The surface this binder covered was mostly helical, with an exposed tryptophan, a patch of leucines and alanines, and charged side chains around them. It belonged to a DUF2007 domain-containing protein from Rhodospirillales, and the binder was an antibody Fv.

The target sequence: MKELLRTTDPVRLSWLLALLTDAGIEGIVLDTHTSILEGSIGAIPRRLMVAEEDHAAACRLLRDAGEELGA

The starting design: VH: QVQLQQSGPDVVRPGVSVKISCKGSGYTFTDNNYHWVKQSHAKSLEWIGVIRTKKMKTKYNQKFKGKAAITVDKSSSTAYLELARLTSEDSAIYYCASNYGTTGMGYWGQGTSVTVSS VL: DIVLTQSPATLSVTPGDSVSLSCRASQTVLHFIHWYQQKSHESPRLLIKYATQLVSGIPSRFSGSGSGTDFTLSINSVETEDFGMYFCQQFFQGIRTFGAGTKLELK

This is the structural model for those sequences.
């Protein structure tokens, strides 16, 4: 699995998953090792993950939809 | 550049089948999804379905299940639409389209006219 | 099925006018709307993606707005090359439907 992006915004994450699903790409959401010191669930970043074979296509799709992804 | 070239027009009798081709070029085959769209004489557009070439998965508009079959030939980068048991209601222009790199249909074939004549 | 209702069906204008074309969805489609232009005897052409994003190469006089159920395509100062059909299309949950279109024509 390879990371596309991290976000604390659950609404943004939900529609990004919908875009991936529409393209036939399976996305998985993982936490970034939660600790009690990080506070509420809304403050904990989630990782949007795809299979390595899908990563290039997923990046193109998300950039097309206006997302800024890391290099 | 991305190009989609469709087969020429067909005039057929009711009850037969027709198969329309859409040859693509200028992109990586596994990154492309082929859509088919019907445009009737009323100029309305109806989405028929899509084949996603990465996993060879199809999705159809329910209206066209049993009427349309979408396939692809990897070796020739060609998508196909087969229409079965044609009636006069199937007379239309049929477009193939690609959503390479987006969810919008950014690349379209020139259209294939199908005329069902009794 | 998600129904897209476009209005007006026909819009007659003089070049230089500014116009807005409406597309309403029978249920929320988020911002999962694309807009297409189709000129006479041509294939459709993608204009606006994701409700608001102008496609590269499309003139800046075109813009899109809206989310949820109500969407608008705007053309600031219509030019003669803009006459033709305009379709909205939703792709919510993978099933695509088109509106019936708005015809933009010379008054």
């Amino acid at each position: 699995m390879k990371e596309l992006l991290r976000t604390t915004d659950p609404v943004r994450l939900s529609w990004l998953l919908a875009l991936l699903t529409d393209a036939g790409i399976e996305g998985i959401v993982l936490d970034t090792h939660t600790s009690i010191l990080e506070g509420s669930i809304g403050a904990i970043p989630r990782r949007l993950m795809v299979a390595e074979e899908d990563h290039a296509a997923a990046c193109r799709l998300l950039r097309d939809a206006g997302e800024e992804l890391g290099a | 550049q991305v190009q989609l070239q469709q087969s020429g027009p067909d005039v057929v009798r009711p009850g037969v089948s027709v198969k329309i081709s859409c040859k693509g070029s200028g992109y990586t085959f596994t990154d492309n999804n082929y859509h088919w769209v019907k445009q009737s004489h009323a100029k309305s557009l109806e989405w028929i379905g899509v084949i996603r070439t990465k996993k060879m998965k199809t999705k159809y508009n329910q209206k066209f299940k049993g009427k349309a079959a979408i396939t692809v030939d990897k070796s020739s980068s060609t998508a196909y639409l087969e229409l079965a048991r044609l009636t006069s209601e199937d007379s239309a222009i049929y477009y193939c389209a690609s959503n390479y790199g987006t969810t919008g249909m950014g690349y379209w074939g020139q259209g294939t006219s199908v005329t069902v004549s009794s | 099925d998600i129904v897209l209702t476009q209005s007006p069906a026909t819009l007659s204008v003089t070049p230089g006018d500014s116009v807005s074309l409406s597309c309403r969805a029978s249920q929320t489609v988020l911002h999962f709307i694309h807009w297409y232009q189709q000129k006479s005897h041509e294939s459709p052409r993608l204009l606006i993606k994701y409700a608001t994003q102008l496609v590269s190469g499309i003139p800046s006089r075109f813009s899109g707005s809206g989310s949820g159920t109500d969407f608008t395509l705007s053309i600031n100062s219509v030019e003669t090359e803009d006459f033709g059909m305009y379709f909205c299309q939703q792709f919510f949950q993978g099933i695509r439907t088109f509106g019936a279109g708005t015809k933009l024509e010379l008054k």

Every structure and binding outcome here came from computation, and none was measured. Numbering ran sequentially along each chain. Binder residues are marked VH or VL, and unmarked residues are the target's.

At the start, VL H31, VL F32 and VL F91 covered the hydrophobic patch of W15, A18 and L19, while VL Y50 lay against D64 and A65. Salt bridges tied VH R52 and VL R96 to D22, VH D31 to R60, VH K54 to D54, and VL K49 to D64.

## Round 1: Two leucines

We began with G to L at VH position 101 and I to L at VL position 33. Computed for this pair: essentially unaltered binding to the target. VH G101 had only grazed R60, L61 and D64, whereas leucine rested against R60. Neither residue at VL 33 held a steady contact. The added packing brought no evident gain, and the start remained the running best.

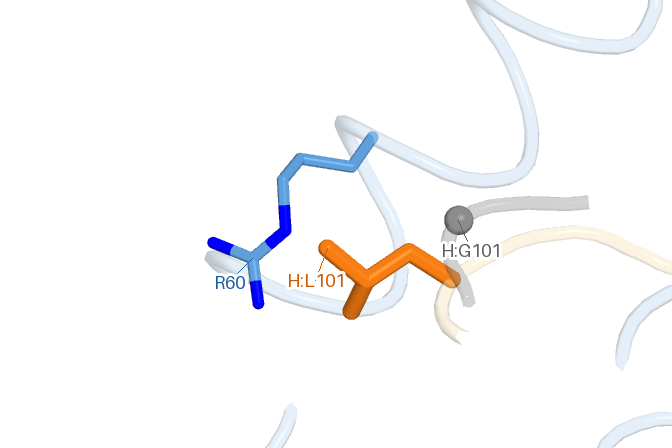
G to L at VH position 101 is shown beside R60, with the old residue gray, the new one orange and the target blue. The close-ups each come from a single predicted structure, whose polar contacts are dashed; a bond that most other predictions lack is treated as absent in the text.

## Round 2: Three loops at once

Next came R to K at position 52, G to Y at 101 and T to S at 102 in VH, with Y to H at VL position 50. The predicted binding outlook was strongly negative, and the swaps were dropped. VH R52 had gripped D22, while VH T102 and VL Y50 had hydrogen-bonded to D64. The variant could not be placed reliably, so no single swap could be blamed.

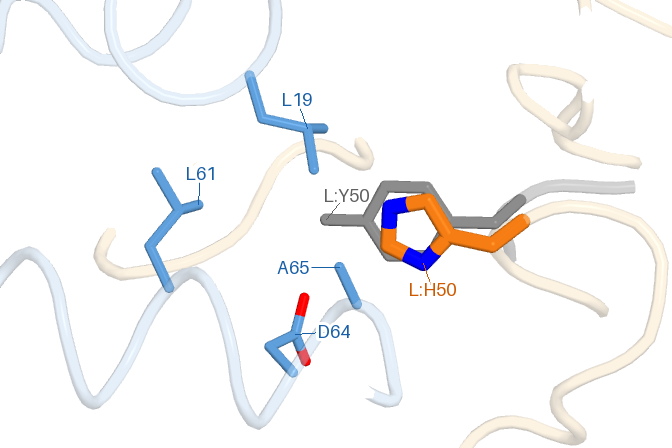
Y to H at VL position 50 appears with L19, L61, D64 and A65.

## Round 3: VH 52 and 101

Given R to Y at VH position 52 and G to L at VH position 101, binding was predicted to drop. No dependable pose emerged, and the start stood. Because that leucine had been tolerated in round 1, suspicion fell on the tyrosine, which lacked the charge for arginine's salt bridge to D22.

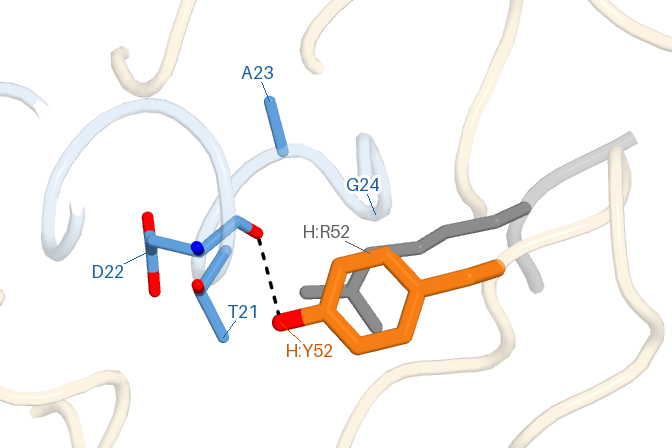
R to Y at VH position 52 is drawn near T21, D22, A23 and G24.

## Round 4: A stretch of CDR-H3

This round combined G to L at position 101, T to S at 102 and T to D at 103 in VH with L to I at VL position 30. Modelled binding by this variant surpassed that of the running best, and all four swaps were kept.

VH L101 settled against A23, A57 and L61. Where VH T102 had hydrogen-bonded to D64, serine reached D22 and the backbone of A23. VL I30 turned a glancing touch on W15 into packing, and VH Y100 came to lie on R60. Against that, VH D103 put a negative charge near D64, and VH D31 lost its bridge to R60. The new contacts presumably outweighed those costs, though the credit belonged to the set.

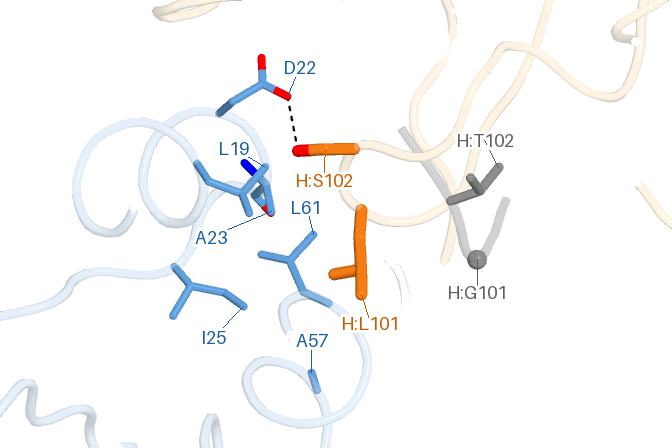
G to L at VH position 101 and T to S at 102 appear among L19, D22, A23, A57 and L61, with the old binder laid onto the new pose.

## Round 5: A proline and a lysine

Computed for T to P at VH position 53 with H to K at VL position 31: tighter binding to the target. Both were carried forward. VH 53 had no lasting contact before or after. VL H31 had leaned on W15 and hydrogen-bonded to the A65 backbone, yet lysine only brushed A65 and G66. Elsewhere, VH D103 gained a salt bridge to R60, which may have helped, but the swapped residues' own contacts did not explain the gain.

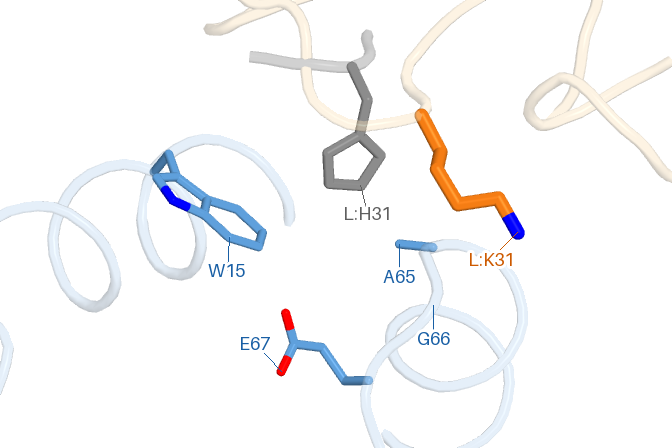
H to K at VL position 31 is shown with W15, A65, G66 and E67.

## Round 6: A ring at VH 101

For L to F at VH position 101, the computed binding outlook was sharply negative. Leucine had nestled among A23, A57, R60 and L61, while the phenylalanine variant found no trustworthy pose. Both side chains were hydrophobic, so the rigid ring's size or shape was the likely problem. Leucine stayed.

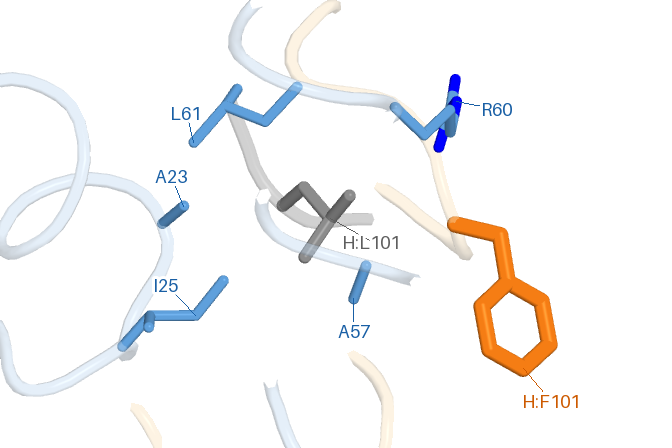
L to F at VH position 101 is overlaid on the earlier pose, among A23, I25, A57, R60 and L61.

## Round 7: VH 52 and three VL sites

Here R to D at VH position 52 joined three VL swaps: I to F at position 30, K to L at 49 and Y to N at 50. Binding, given these, was predicted to drop steeply, and none was kept. The variant's placement was uncertain. Aspartate plausibly repelled D22, arginine's former partner, and the packing of VL I30 on W15 and VL Y50 on L61 and D64 was also at stake. Removing the VL K49 charge near R60 did not rescue the set.

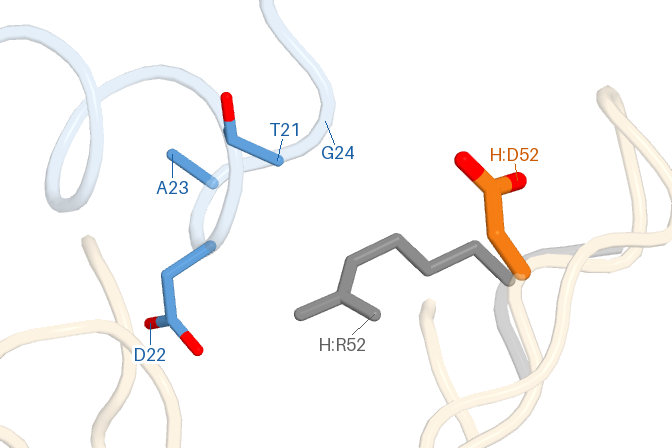
R to D at VH position 52 is overlaid on the earlier pose, beside T21, D22, A23 and G24.

## Round 8: Glycine at VL 32

With F to G at VL position 32, predicted binding surpassed that of the running best, and glycine was adopted. Phenylalanine had pressed on W15, L19 and A65, whereas glycine hardly reached W15. Meanwhile, VH R52 traded its D22 salt bridge for packing on A23 and G24, and VH K55 bridged to D54. Removing the ring may have let the whole Fv seat itself better.

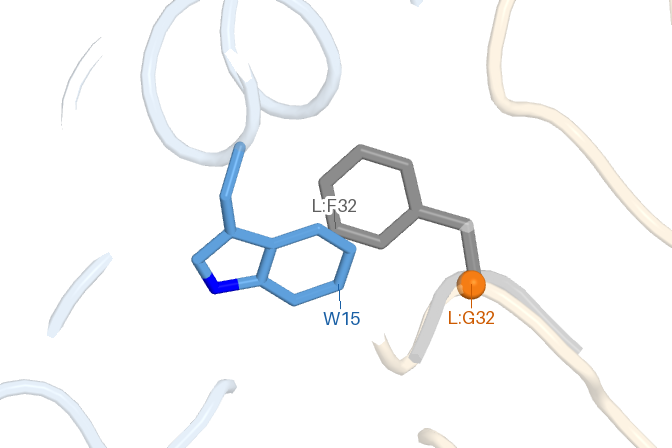
F to G at VL position 32 appears beside W15, with the old binder laid onto the new pose.

## Round 9: Two new charges

Computed for Y to D at VH position 100 with G to R at VL position 94: much weaker binding. VH Y100 had both packed against and hydrogen-bonded to R60, and VL G94 had skimmed T21. Neither replacement held a contact, so an opposite charge apparently could not stand in for the ring on R60. Both swaps were discarded.

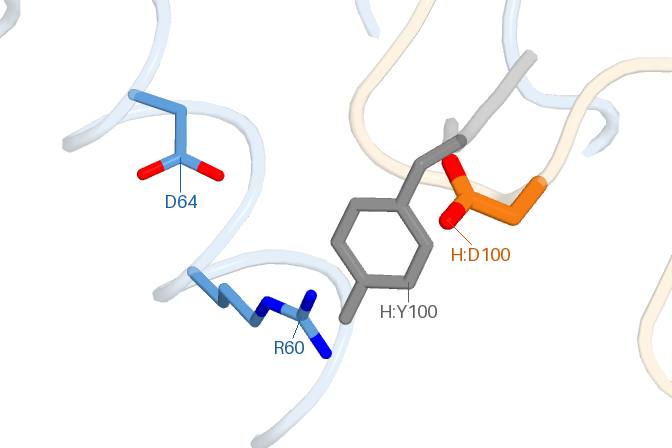
Y to D at VH position 100 is drawn with R60 and D64.

## Round 10: Serine at VL 93

For Q to S at VL position 93, the modelled binding outlook was positive, and serine entered the running best. Neither residue touched the target steadily, and VH Y100 lost its hydrogen bond to R60, so the contacts left this gain unexplained.

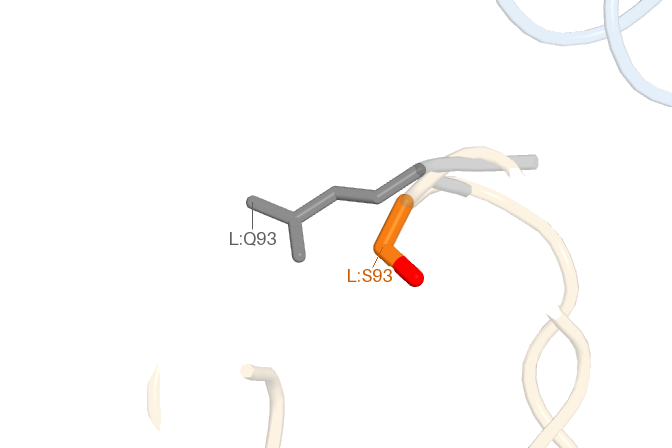
Q to S at VL position 93 is shown with no target residue close enough to draw.

## Round 11: Isoleucine at VL 32

Given G to I at VL position 32, binding was expected to fall sharply. Isoleucine packed against W15, which glycine had scarcely met, but VL Y50 lost its own hold on W15, VL K31 a salt bridge to E67, and VH L101 its contact with R60. Bulk here seemed to unsettle the wider interface, and glycine stayed.

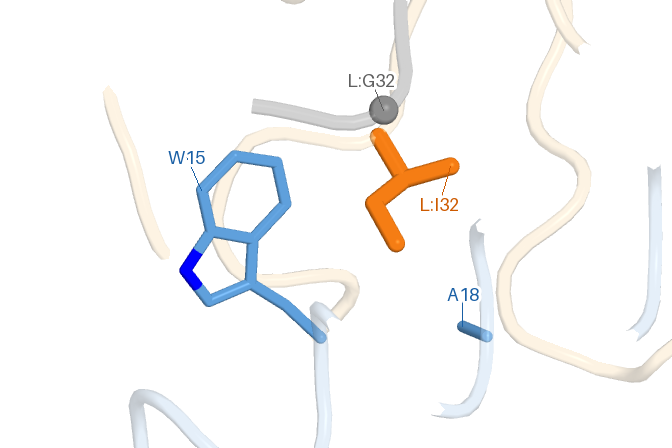
G to I at VL position 32 appears next to W15 and A18.

## Round 12: Both CDR3 loops

The swaps were Y to K at position 100 and L to D at 101 in VH, with F to H at position 91 and G to S at 94 in VL. Predicted binding trailed far behind that of the running best, which stood. No reliable pose was found. Lysine probably faced repulsion from R60, aspartate put charge where leucine had met A23 and L61, and histidine made the ring on W15 and L19 more polar. Any of these could have contributed.

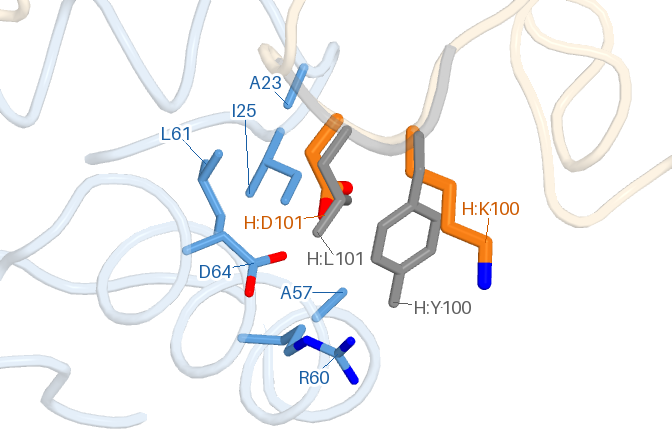
Y to K at VH position 100 and L to D at 101 are overlaid on the earlier pose, near A23, A57, R60, L61 and D64.

## Round 13: VH 59 and 102

Computed for K to L at VH position 59 with S to H at VH position 102: far weaker binding, so neither was retained. VH 59 lost only a faint touch on T21. VH S102 had hydrogen-bonded to D22 and the backbones of L19 and A23, but histidine turned to L61 and D64 instead. It was probably too large for serine's niche, although the swaps were not tested separately.

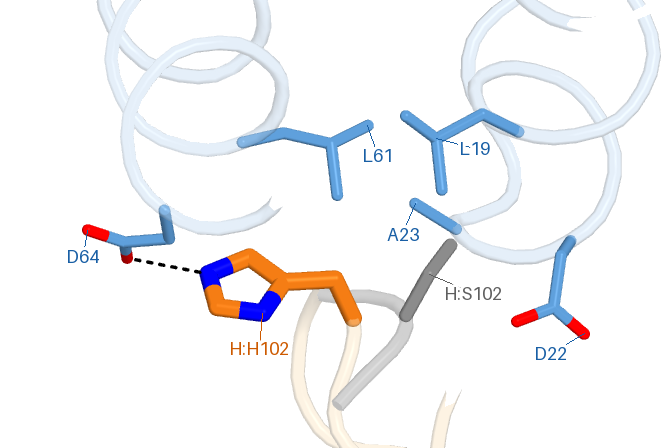
S to H at VH position 102 is shown among L19, D22, A23, L61 and D64.

## Round 14: A hydroxyl at VL 91

For F to Y at VL position 91, the predicted binding outlook was strongly negative. Tyrosine still lay against W15, L19 and D22, yet VH R52 lost its bond to the A23 backbone, VH L101 left R60, and VL K31 parted from E67. Accommodating one hydroxyl may have strained the fit elsewhere. Phenylalanine remained.

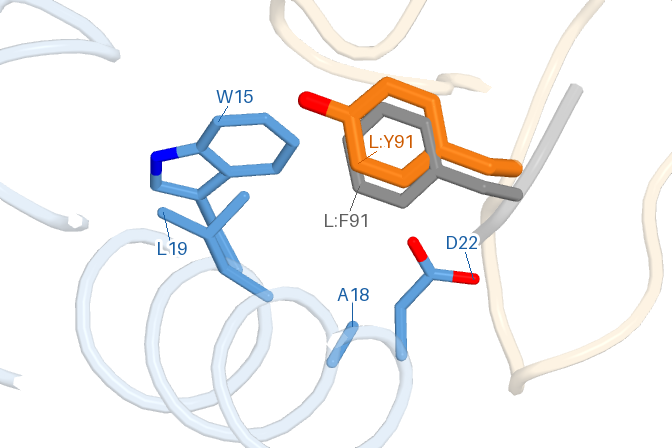
F to Y at VL position 91 appears with W15, A18, L19 and D22.

## Round 15: VH 102 and three VL loops

S to A at VH position 102 came with three VL swaps: G to L at position 32, Y to F at 50 and F to Y at 91. Modelled binding, given these, dropped a long way, and all were set aside. The pose shifted, and VH A102 lacked serine's hydrogen bonds, while VL F50 kept only D64 of tyrosine's partners. VL L32 reached L19 and A65, and VL Y91 bonded to the backbones of D22 and A23, but those contacts evidently did not compensate.

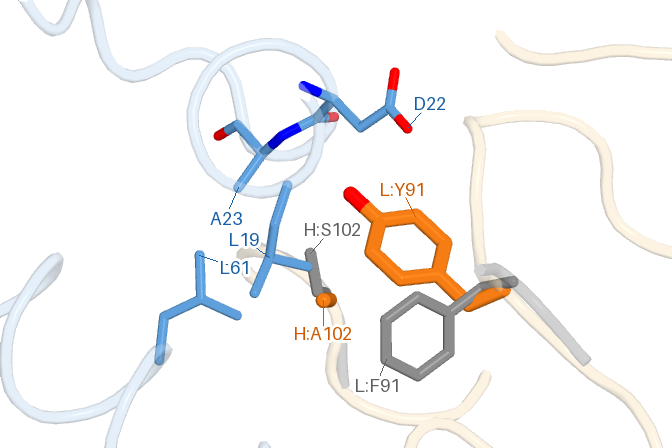
F to Y at VL position 91 and S to A at VH position 102 appear near L19, D22, A23 and L61, with the old binder laid onto the new pose.

## Round 16: Two arginines and two other sites

R to S at VH position 52 accompanied G to D at position 32, F to V at 92 and R to T at 96 in VL. Computed binding fell far short of that of the running best, which was kept. The variant had no credible pose. It gave up the side chains behind the VL R96 bridge to D22, the VH R52 bonds to the D22 and A23 backbones, and the VL F92 packing on S14, W15 and A18, so the cause could not be isolated.

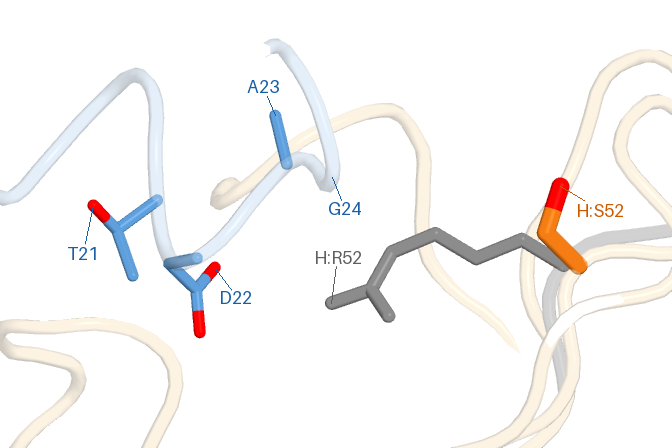
R to S at VH position 52 is overlaid on the earlier pose, near T21, D22, A23 and G24.

## Round 17: Leucine at VL 31

Computed for K to L at VL position 31: much weaker binding. Lysine had both lain along W15 and bridged to E67. Leucine kept W15 and added A18 and L19, but could not pair with E67, and VL I30 lost touch with V11. Extra hydrophobic contact appeared a poor trade for that charge, and lysine stayed.

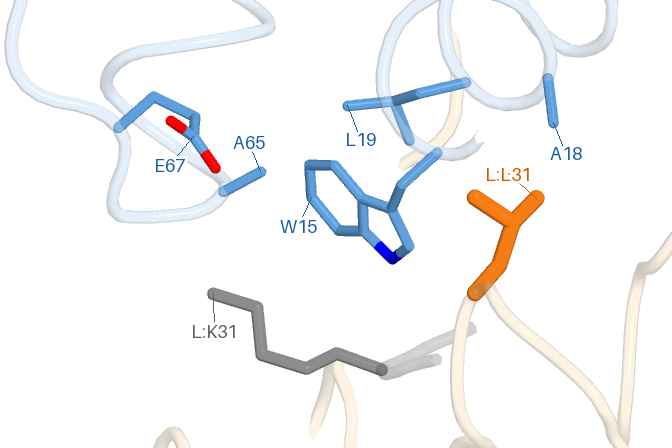
K to L at VL position 31 is drawn with W15, A18, L19, A65 and E67.

## What the predictions favored

The overall best was the design from round 10, predicted to bind far better than the start. It carried P53, L101, S102 and D103 in VH, and I30, K31, G32 and S93 in VL.

Its sequence: VH: QVQLQQSGPDVVRPGVSVKISCKGSGYTFTDNNYHWVKQSHAKSLEWIGVIRPKKMKTKYNQKFKGKAAITVDKSSSTAYLELARLTSEDSAIYYCASNYLSDGMGYWGQGTSVTVSS VL: DIVLTQSPATLSVTPGDSVSLSCRASQTVIKGIHWYQQKSHESPRLLIKYATQLVSGIPSRFSGSGSGTDFTLSINSVETEDFGMYFCQQFFSGIRTFGAGTKLELK

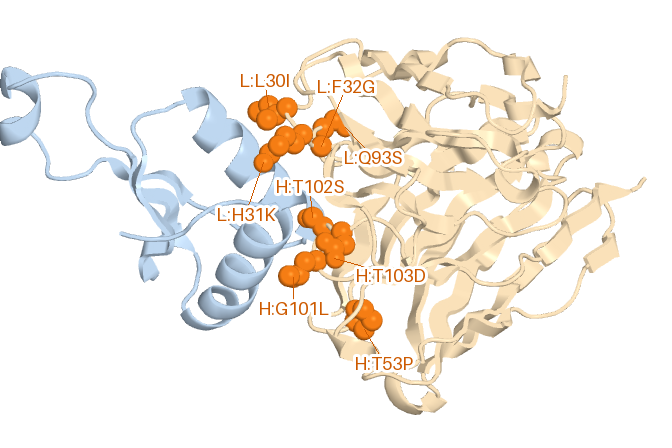
The whole final complex is shown with the target pale blue, the binder pale orange and the side chains that differ from the start as orange spheres.

Around the target's W15 and L19, the predictions favored aromatic cover from VL Y50, VL F91 and VL F92, flanked by VL I30, with glycine leaving room at VL 32 and lysine at VL 31 reaching E67. Around D22 and A23, they favored hydrogen-bond donors, namely VH R52 and a small serine at VH 102, with VL R96 supplying the salt bridge. VH Y100 covered R60, leucine at VH 101 fitted against A23 and L61, and VH K55 paired with D54.

Single swaps argued against phenylalanine at VH 101, tyrosine at VL 91, bulk at VL 32 and leucine at VL 31. Combined swaps argued, less directly, against replacing VH R52 or putting charge at VH 100 and 101. On this surface, the predictions favored side chains that preserved the fit of the whole interface over those that merely added contacts of their own.